Client: How does a binder cover greasy helical side chains while also satisfying the backbone of an open strand edge and the charges around it? That is the problem at this site on an ETS domain-containing protein from Endopterygota.

Target: MPASDITSGSGQIQLWQFLLELLSDSTNATCITWEGTNGEFKLTDPDEVARRWGERKSKPNMNYDKLSRALR

Starting minibinder: SEEEEEEFIIIETDNLIIPIVITRRGGDIRVVIDFYSKDGSELLKRIRMYFEGVSESLLKFVEAIIESVIDFMVKLLQ

Computed backbone of the complex, before any changes:
Amino acid sequence: MPASDITSGSGQIQLWQFLLELLSDSTNATCITWEGTNGEFKLTDPDEVARRWGERKSKPNMNYDKLSRALR
Amino acid sequence: SEEEEEEFIIIETDNLIIPIVITRRGGDIRVVIDFYSKDGSELLKRIRMYFEGVSESLLKFVEAIIESVIDFMVKLLQ
């Protein structure tokens, strides 16, 4: 299996990797932070996280029709 | 006071059963994603996400986060 730790432009970063990158730096707690127990996190400022993702890469290619309907 | 809206989704893969509970109250969204073994007998992982103050324009971003987390966990858990 290919291993990805961080990306610096050789491959396409995945959104979950980007979130982990942000979470690894506690100075980002104003927009995203670990919360509670293992595997729990909170976006305290989703607009800012989205803005930063747009700067990094923002073109998702997804097919989760059920999830999209649940959020509408 | 605001009403809570709750949605329940089950995704099945070759190896996993993945119930997802999405609770919305105003602009706040809570997501609980469970990853069960295929026969449903063992909870392998639980992921909880909380999104504070989500506008309608950000719902697609929330969806993208959930999908990316699920994709990652599916690959990790086989």

Consultant: Every structure and binding effect here is computed, and none is measured. The binder's fourth strand, from Arg48 to Glu52, pairs with target Phe41 and Leu43. The following loop meets target Pro46 and Asp47, and the binder's helix covers a patch including target Leu15, Trp16 and Trp53.

Client: What does R24V+R48Y do to the binder?

Consultant: It ranks lower than the start. Binder Arg48 lies against target Glu40, while Arg24 makes no lasting contact. Losing a positive charge beside an acid may hurt, but the design has no reliable pose to confirm that.

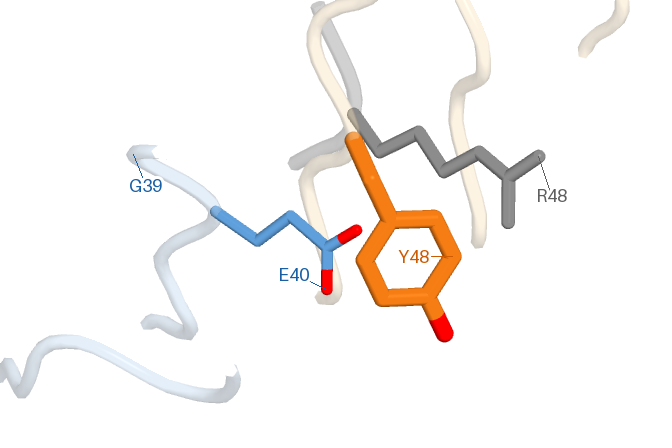
R48Y near target Gly39 and Glu40, with the old side chain gray, the new one orange and target residues blue. Only one of the repeated predictions is pictured each time, with dashes for its possible hydrogen bonds; only those that persist from model to model count as bonds in the text.

Client: And E52Q+I66V+S68Q?

Consultant: That is a far poorer predicted binder, and its placement is uncertain. Glutamine cannot keep the salt bridge from binder Glu52 to target Lys42, and it may be too long at position 68, where serine hydrogen-bonds to the backbone of target Trp16. Binder Ile66 has no regular target partner.

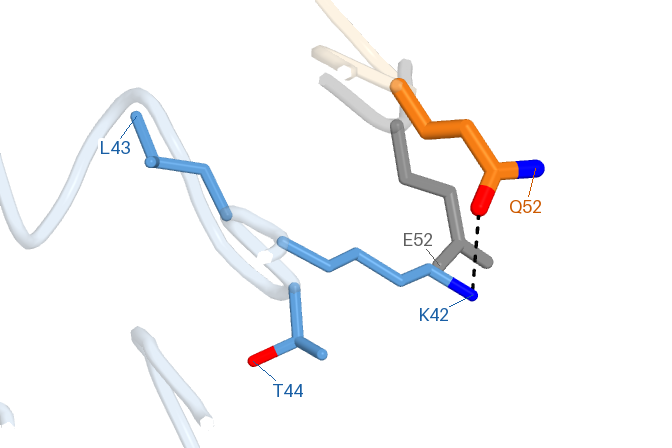
E52Q beside target Lys42, Leu43 and Thr44.

Client: How does I47V+F61V fare?

Consultant: It ranks far lower. Binder Ile47 only grazes target Gly39, but Phe61, on the helix, sits among target Leu15, Val49, Ala50 and Trp53. Valine probably leaves that hydrophobic pocket underfilled, though the new contacts are unresolved.

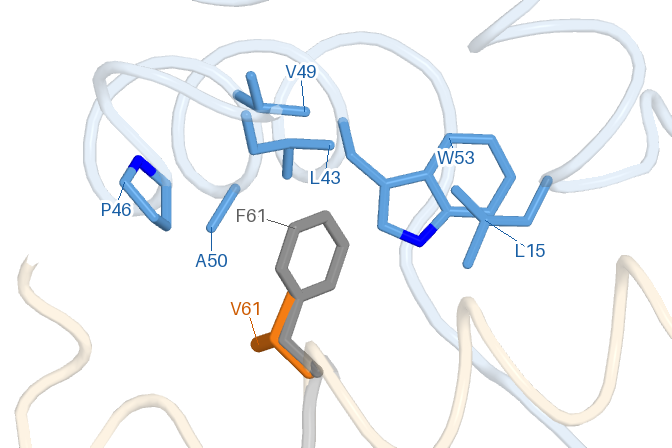
F61V overlaid on the earlier pose, among target Leu15, Val49, Ala50 and Trp53.

Client: What about M49D+L58M+E63R?

Consultant: It is computed to be strongly unfavorable, with no dependable pose. Originally, binder Met49 rests on target Phe41, Leu58 meets target Pro46 and Asp47, and Glu63 brushes target Leu71. Putting a charged aspartate against an aromatic face is one plausible cost.

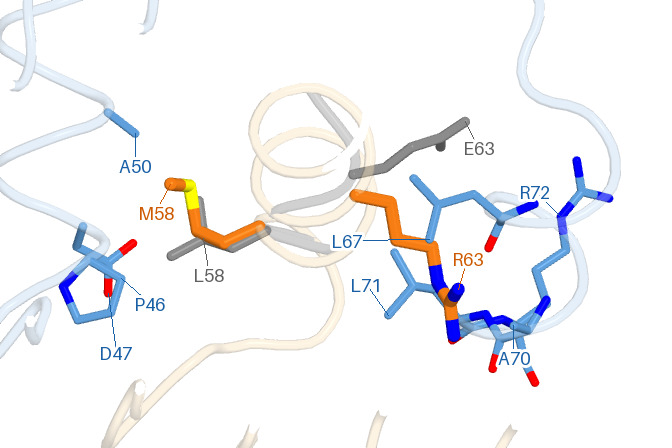
L58M and E63R overlaid on the earlier pose, near target Pro46, Asp47 and Leu71.

Client: Where does R24K+R46A+E67Q land?

Consultant: It is inferior by the score, and its binding geometry is unsettled. None of these binder positions, two on strands and one on the helix, steadily touches the target beforehand, so contacts do not explain the drop.

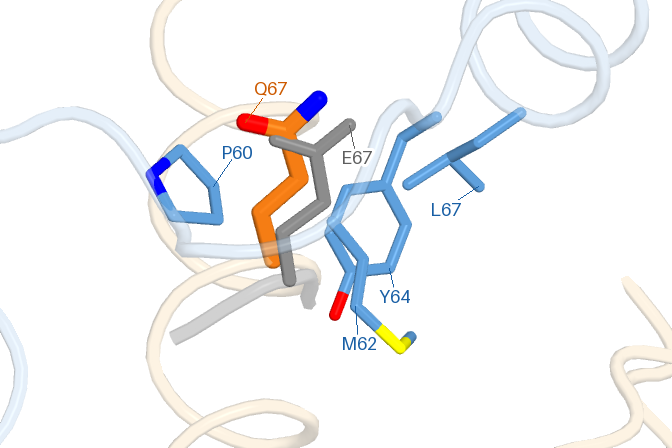
E67Q near target Met62, Tyr64 and Leu67.

Client: And I11P+F72V?

Consultant: It ranks lower, without a clear pose. Valine removes the binder ring that leans on target Trp16. Binder Ile11 is outside the interface, but proline lacks a backbone NH and could disturb the first strand. Either substitution might be responsible.

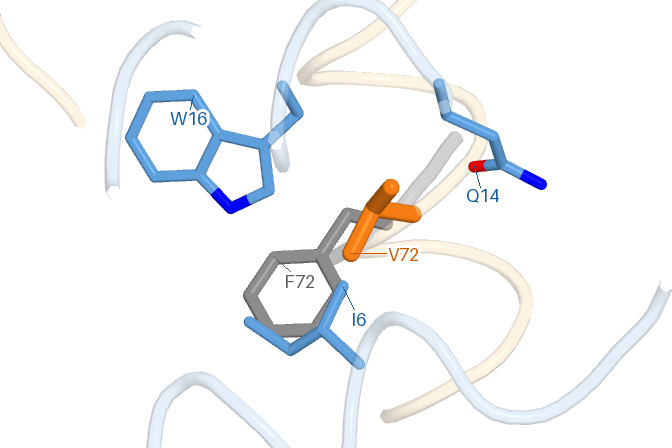
F72V near target Gln14 and Trp16.

Client: What comes of I11Y+I22V+E67R?

Consultant: A much poorer predicted binder, so the start remains the current lead. The replaced residues have no persistent target contacts, and the design cannot be placed reliably. An effect on the binder's own fold is only a guess.

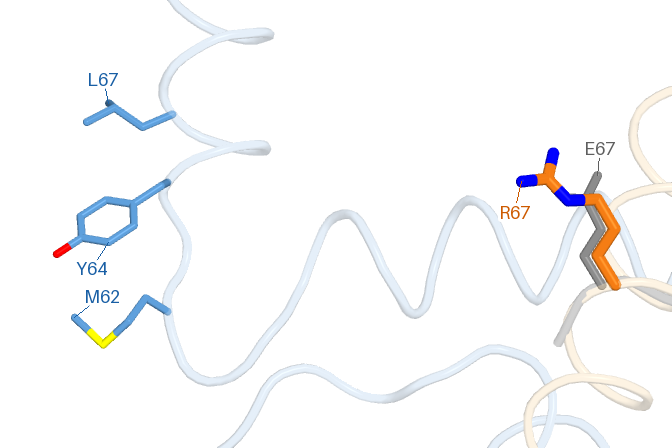
E67R near target Met62, Tyr64 and Leu67.

Client: How about Y50S+L59I+E63Y?

Consultant: It ranks far higher and becomes the current lead. Binder Ser50 keeps the backbone hydrogen bonds to target Phe41 and Leu43 but gives up tyrosine's contact with target Lys42. On the binder's helix, position 59 still has no steady partner, and position 63 loses its faint touch on target Leu71. These contacts do not account for the gain, and all three substitutions carry forward together.

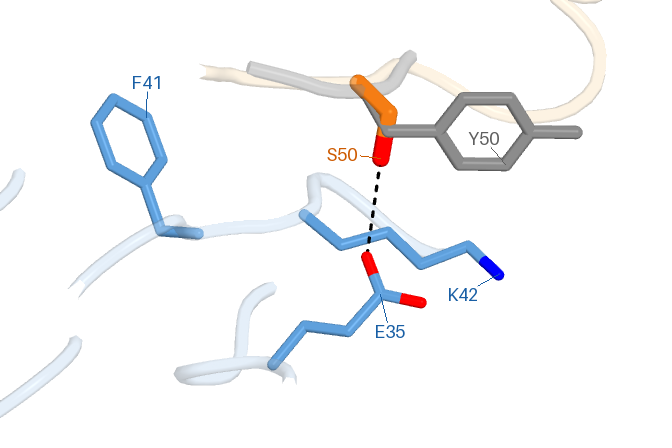
Y50S beside target Glu35, Phe41 and Lys42.

Client: On that background, what does A64I+S68I+V69W do?

Consultant: It is far inferior by the score. Binder Ala64 and Val69 lightly touch target Leu15 and Trp16 respectively, and Ser68 nestles against both. All three side chains grow, and the serine's hydrogen-bonding hydroxyl disappears. Crowding seems likely, though no trustworthy pose shows it.

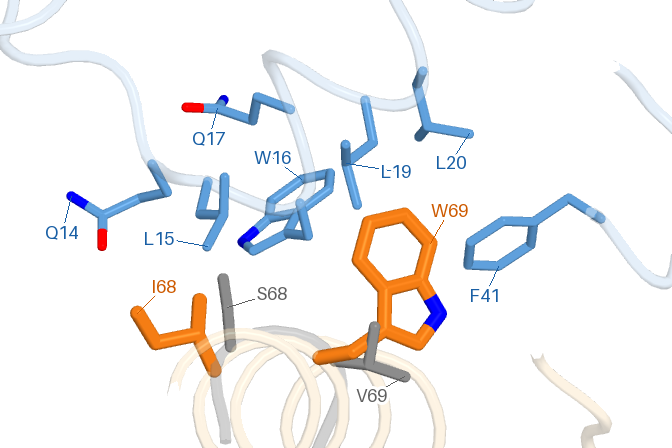
S68I and V69W overlaid on the earlier pose, near target Leu15, Trp16 and Phe41.

Client: And S55H+F61Y+F72D?

Consultant: That is computed to be very unfavorable, with the docking uncertain. Binder Ser55 only skims target Asp47. The likelier costs are a hydroxyl entering the nonpolar pocket that holds binder Phe61, and a carboxylate replacing the ring against target Trp16.

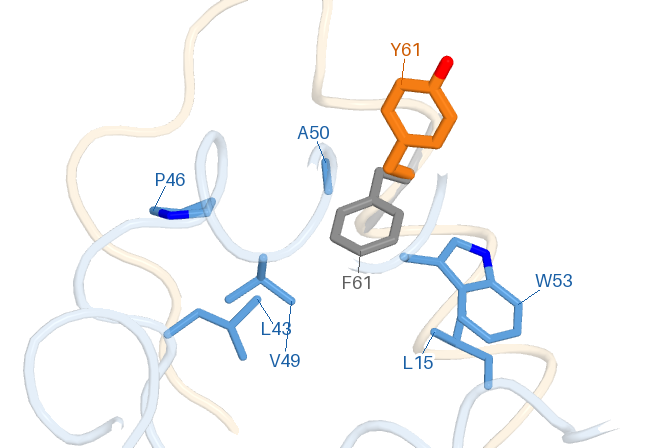
F61Y overlaid on the earlier pose, among target Leu15, Val49 and Trp53.

Client: What happens with E52I+F61P+I65S?

Consultant: It ranks far lower and has no convincing pose. The binder loses its charge partner for target Lys42, its pocket-filling ring, and the hydrophobic side chain over target Leu15 and Leu19. Proline may also distort the helix. These effects cannot be separated.

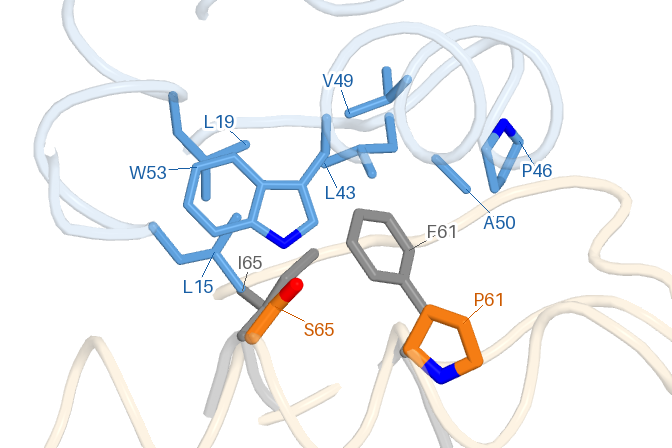
F61P and I65S overlaid on the earlier pose, near target Leu15, Leu19 and Trp53.

Client: How does R48Y+E52W+A64E compare?

Consultant: It is a far poorer predicted binder, although the strand pairing survives. Binder Tyr48 still lies on target Glu40, and Glu64 grazes target Leu15 as alanine does. Binder Trp52 touches target Lys42 but cannot form the salt bridge. Poorer charge matching along the strand is a reasonable inference.

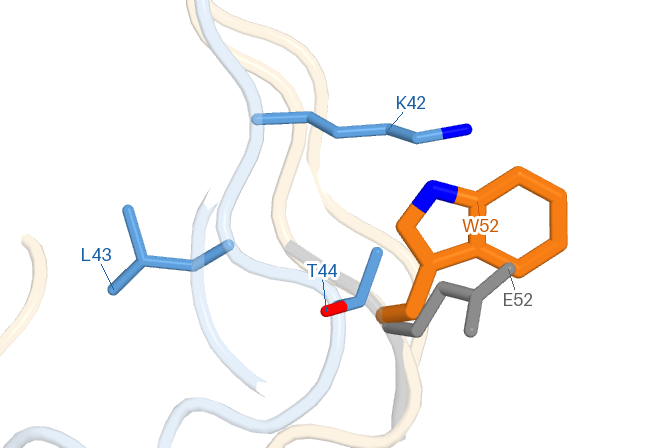
E52W beside target Lys42, Leu43 and Thr44, with the old binder overlaid on the new pose.

Client: And F51W+E52D+A64Q?

Consultant: It ranks far lower, with the new contacts undetermined. Binder Phe51 rests on target Leu43 and Ala64 sits just at target Leu15, so larger side chains may not fit. Aspartate keeps the charge facing target Lys42 on a shorter arm, and its own effect is not isolated.

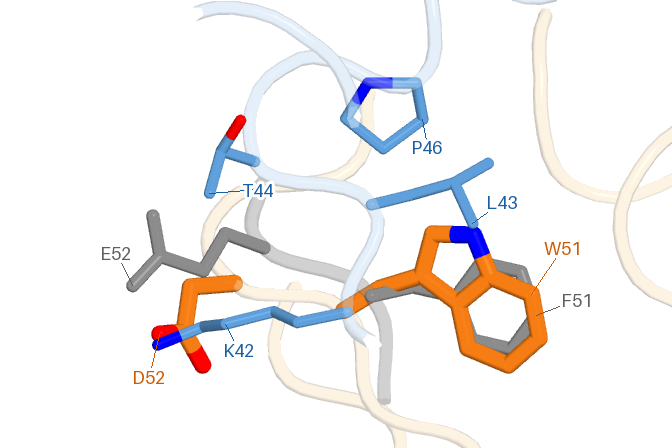
E52D and F51W overlaid on the earlier pose, near target Lys42, Leu43 and Pro46.

Client: What about I65V+V69I+F72Y?

Consultant: It is computed to be favorable and becomes the current lead. Binder Val65 still covers target Leu15 and Leu19, and Tyr72 keeps a ring on target Trp16. Binder Ile69 now presses on target Phe41, whereas valine only brushes target Trp16. Target Pro46 also trades contact with binder Leu58 for Phe51. Together, these modest size changes may give a closer fit.

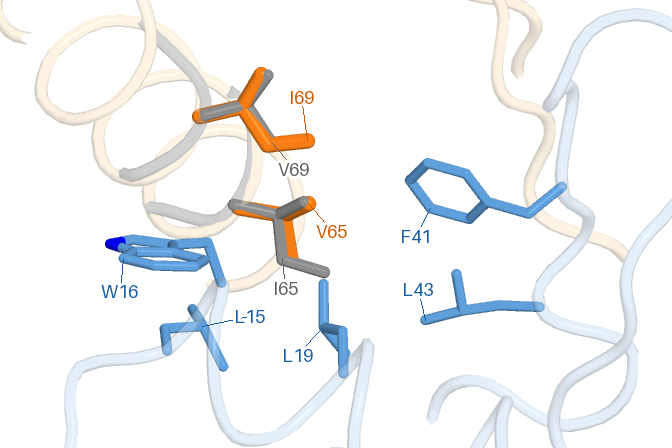
I65V and V69I near target Leu15, Trp16, Leu19 and Phe41.

Client: From there, how does E4I+S50Y+L58N do?

Consultant: It ranks about the same, so the current lead stays. Binder Tyr50 regains target Lys42, Asn58 adds a hydrogen bond to target Asp47, and position 4 stays out of the interface. Binder Ser55 also hydrogen-bonds to that aspartate, and Arg48 forms a salt bridge with target Glu40. The added contacts bring no clear net gain, and the tie cautions against crediting Ser50 alone for the earlier jump.

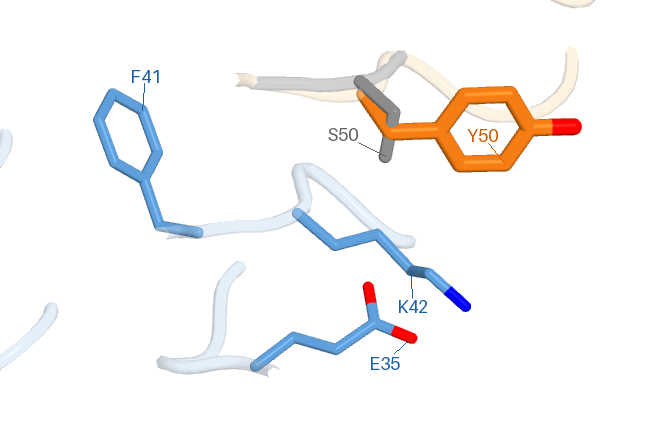
S50Y beside target Glu35, Phe41 and Lys42.

Client: And E52D+L58N?

Consultant: It is a better predicted binder and becomes the current lead. In the preceding lead, binder Glu52 meets target Leu43 and Thr44 but no longer pairs with Lys42. Asp52 keeps those contacts and restores the salt bridge. Binder Asn58 hydrogen-bonds to target Asp47, which leucine's side chain cannot do, and the backbone of binder Ser55 joins in. Both substitutions also occur in designs that do not advance, so their companions and background appear to matter.

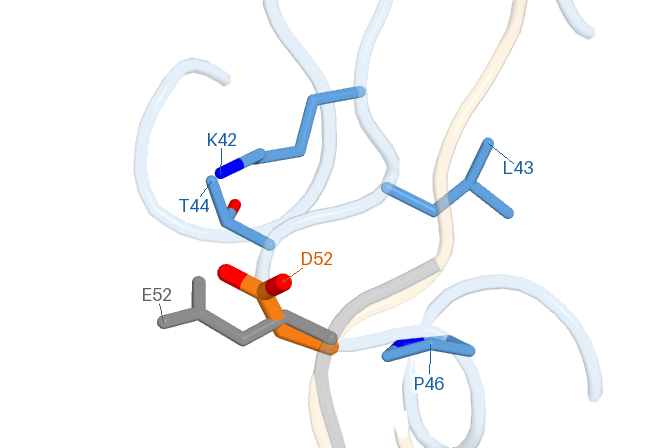
E52D beside target Lys42, Leu43, Thr44 and Pro46.

Client: Which design is best overall?

Consultant: This one, Y50S+E52D+L58N+L59I+E63Y+I65V+V69I+F72Y. It ranks far higher than the start, and its interface is predicted with confidence.

Sequence: SEEEEEEFIIIETDNLIIPIVITRRGGDIRVVIDFYSKDGSELLKRIRMSFDGVSESNIKFVYAVIESIIDYMVKLLQ

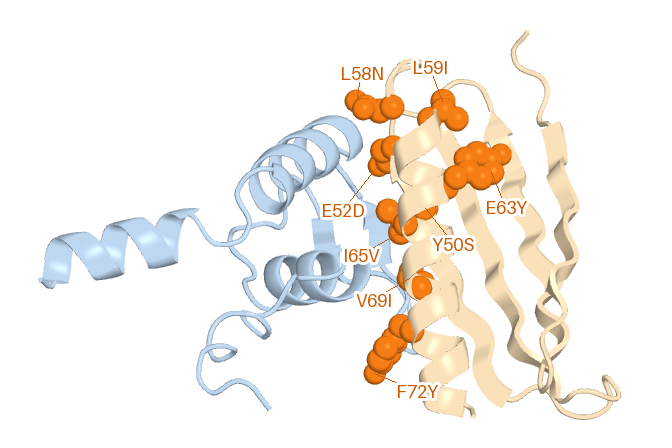
The whole final complex, with the target pale blue, the binder pale orange and side chains that differ from the start as orange spheres.

Client: So what does this target want from a binder?

Consultant: The predictions favor a strand whose backbone, at binder positions 48, 50 and 52, pairs with target Phe41 and Leu43, while hydrophobic Met49 and Phe51 cover those residues' side chains. Position 50 accepts serine or tyrosine. Polar partners suit the rim: binder Arg48 by target Glu40, an acid at 52 for target Lys42, and hydrogen-bond donors at 55 and 58 for target Asp47.

On the binder's helix, they favor phenylalanine at 61 in the pocket by target Trp53, medium aliphatic side chains at 65 and 69, a small serine at 68, and an aromatic ring at 72 on target Trp16. They argue against charges on the hydrophobic contacts, added bulk at 51, 64 and 68, loss of the acid at 52, and proline within a strand or helix. Every design combines substitutions, so each preference for a single position remains an inference.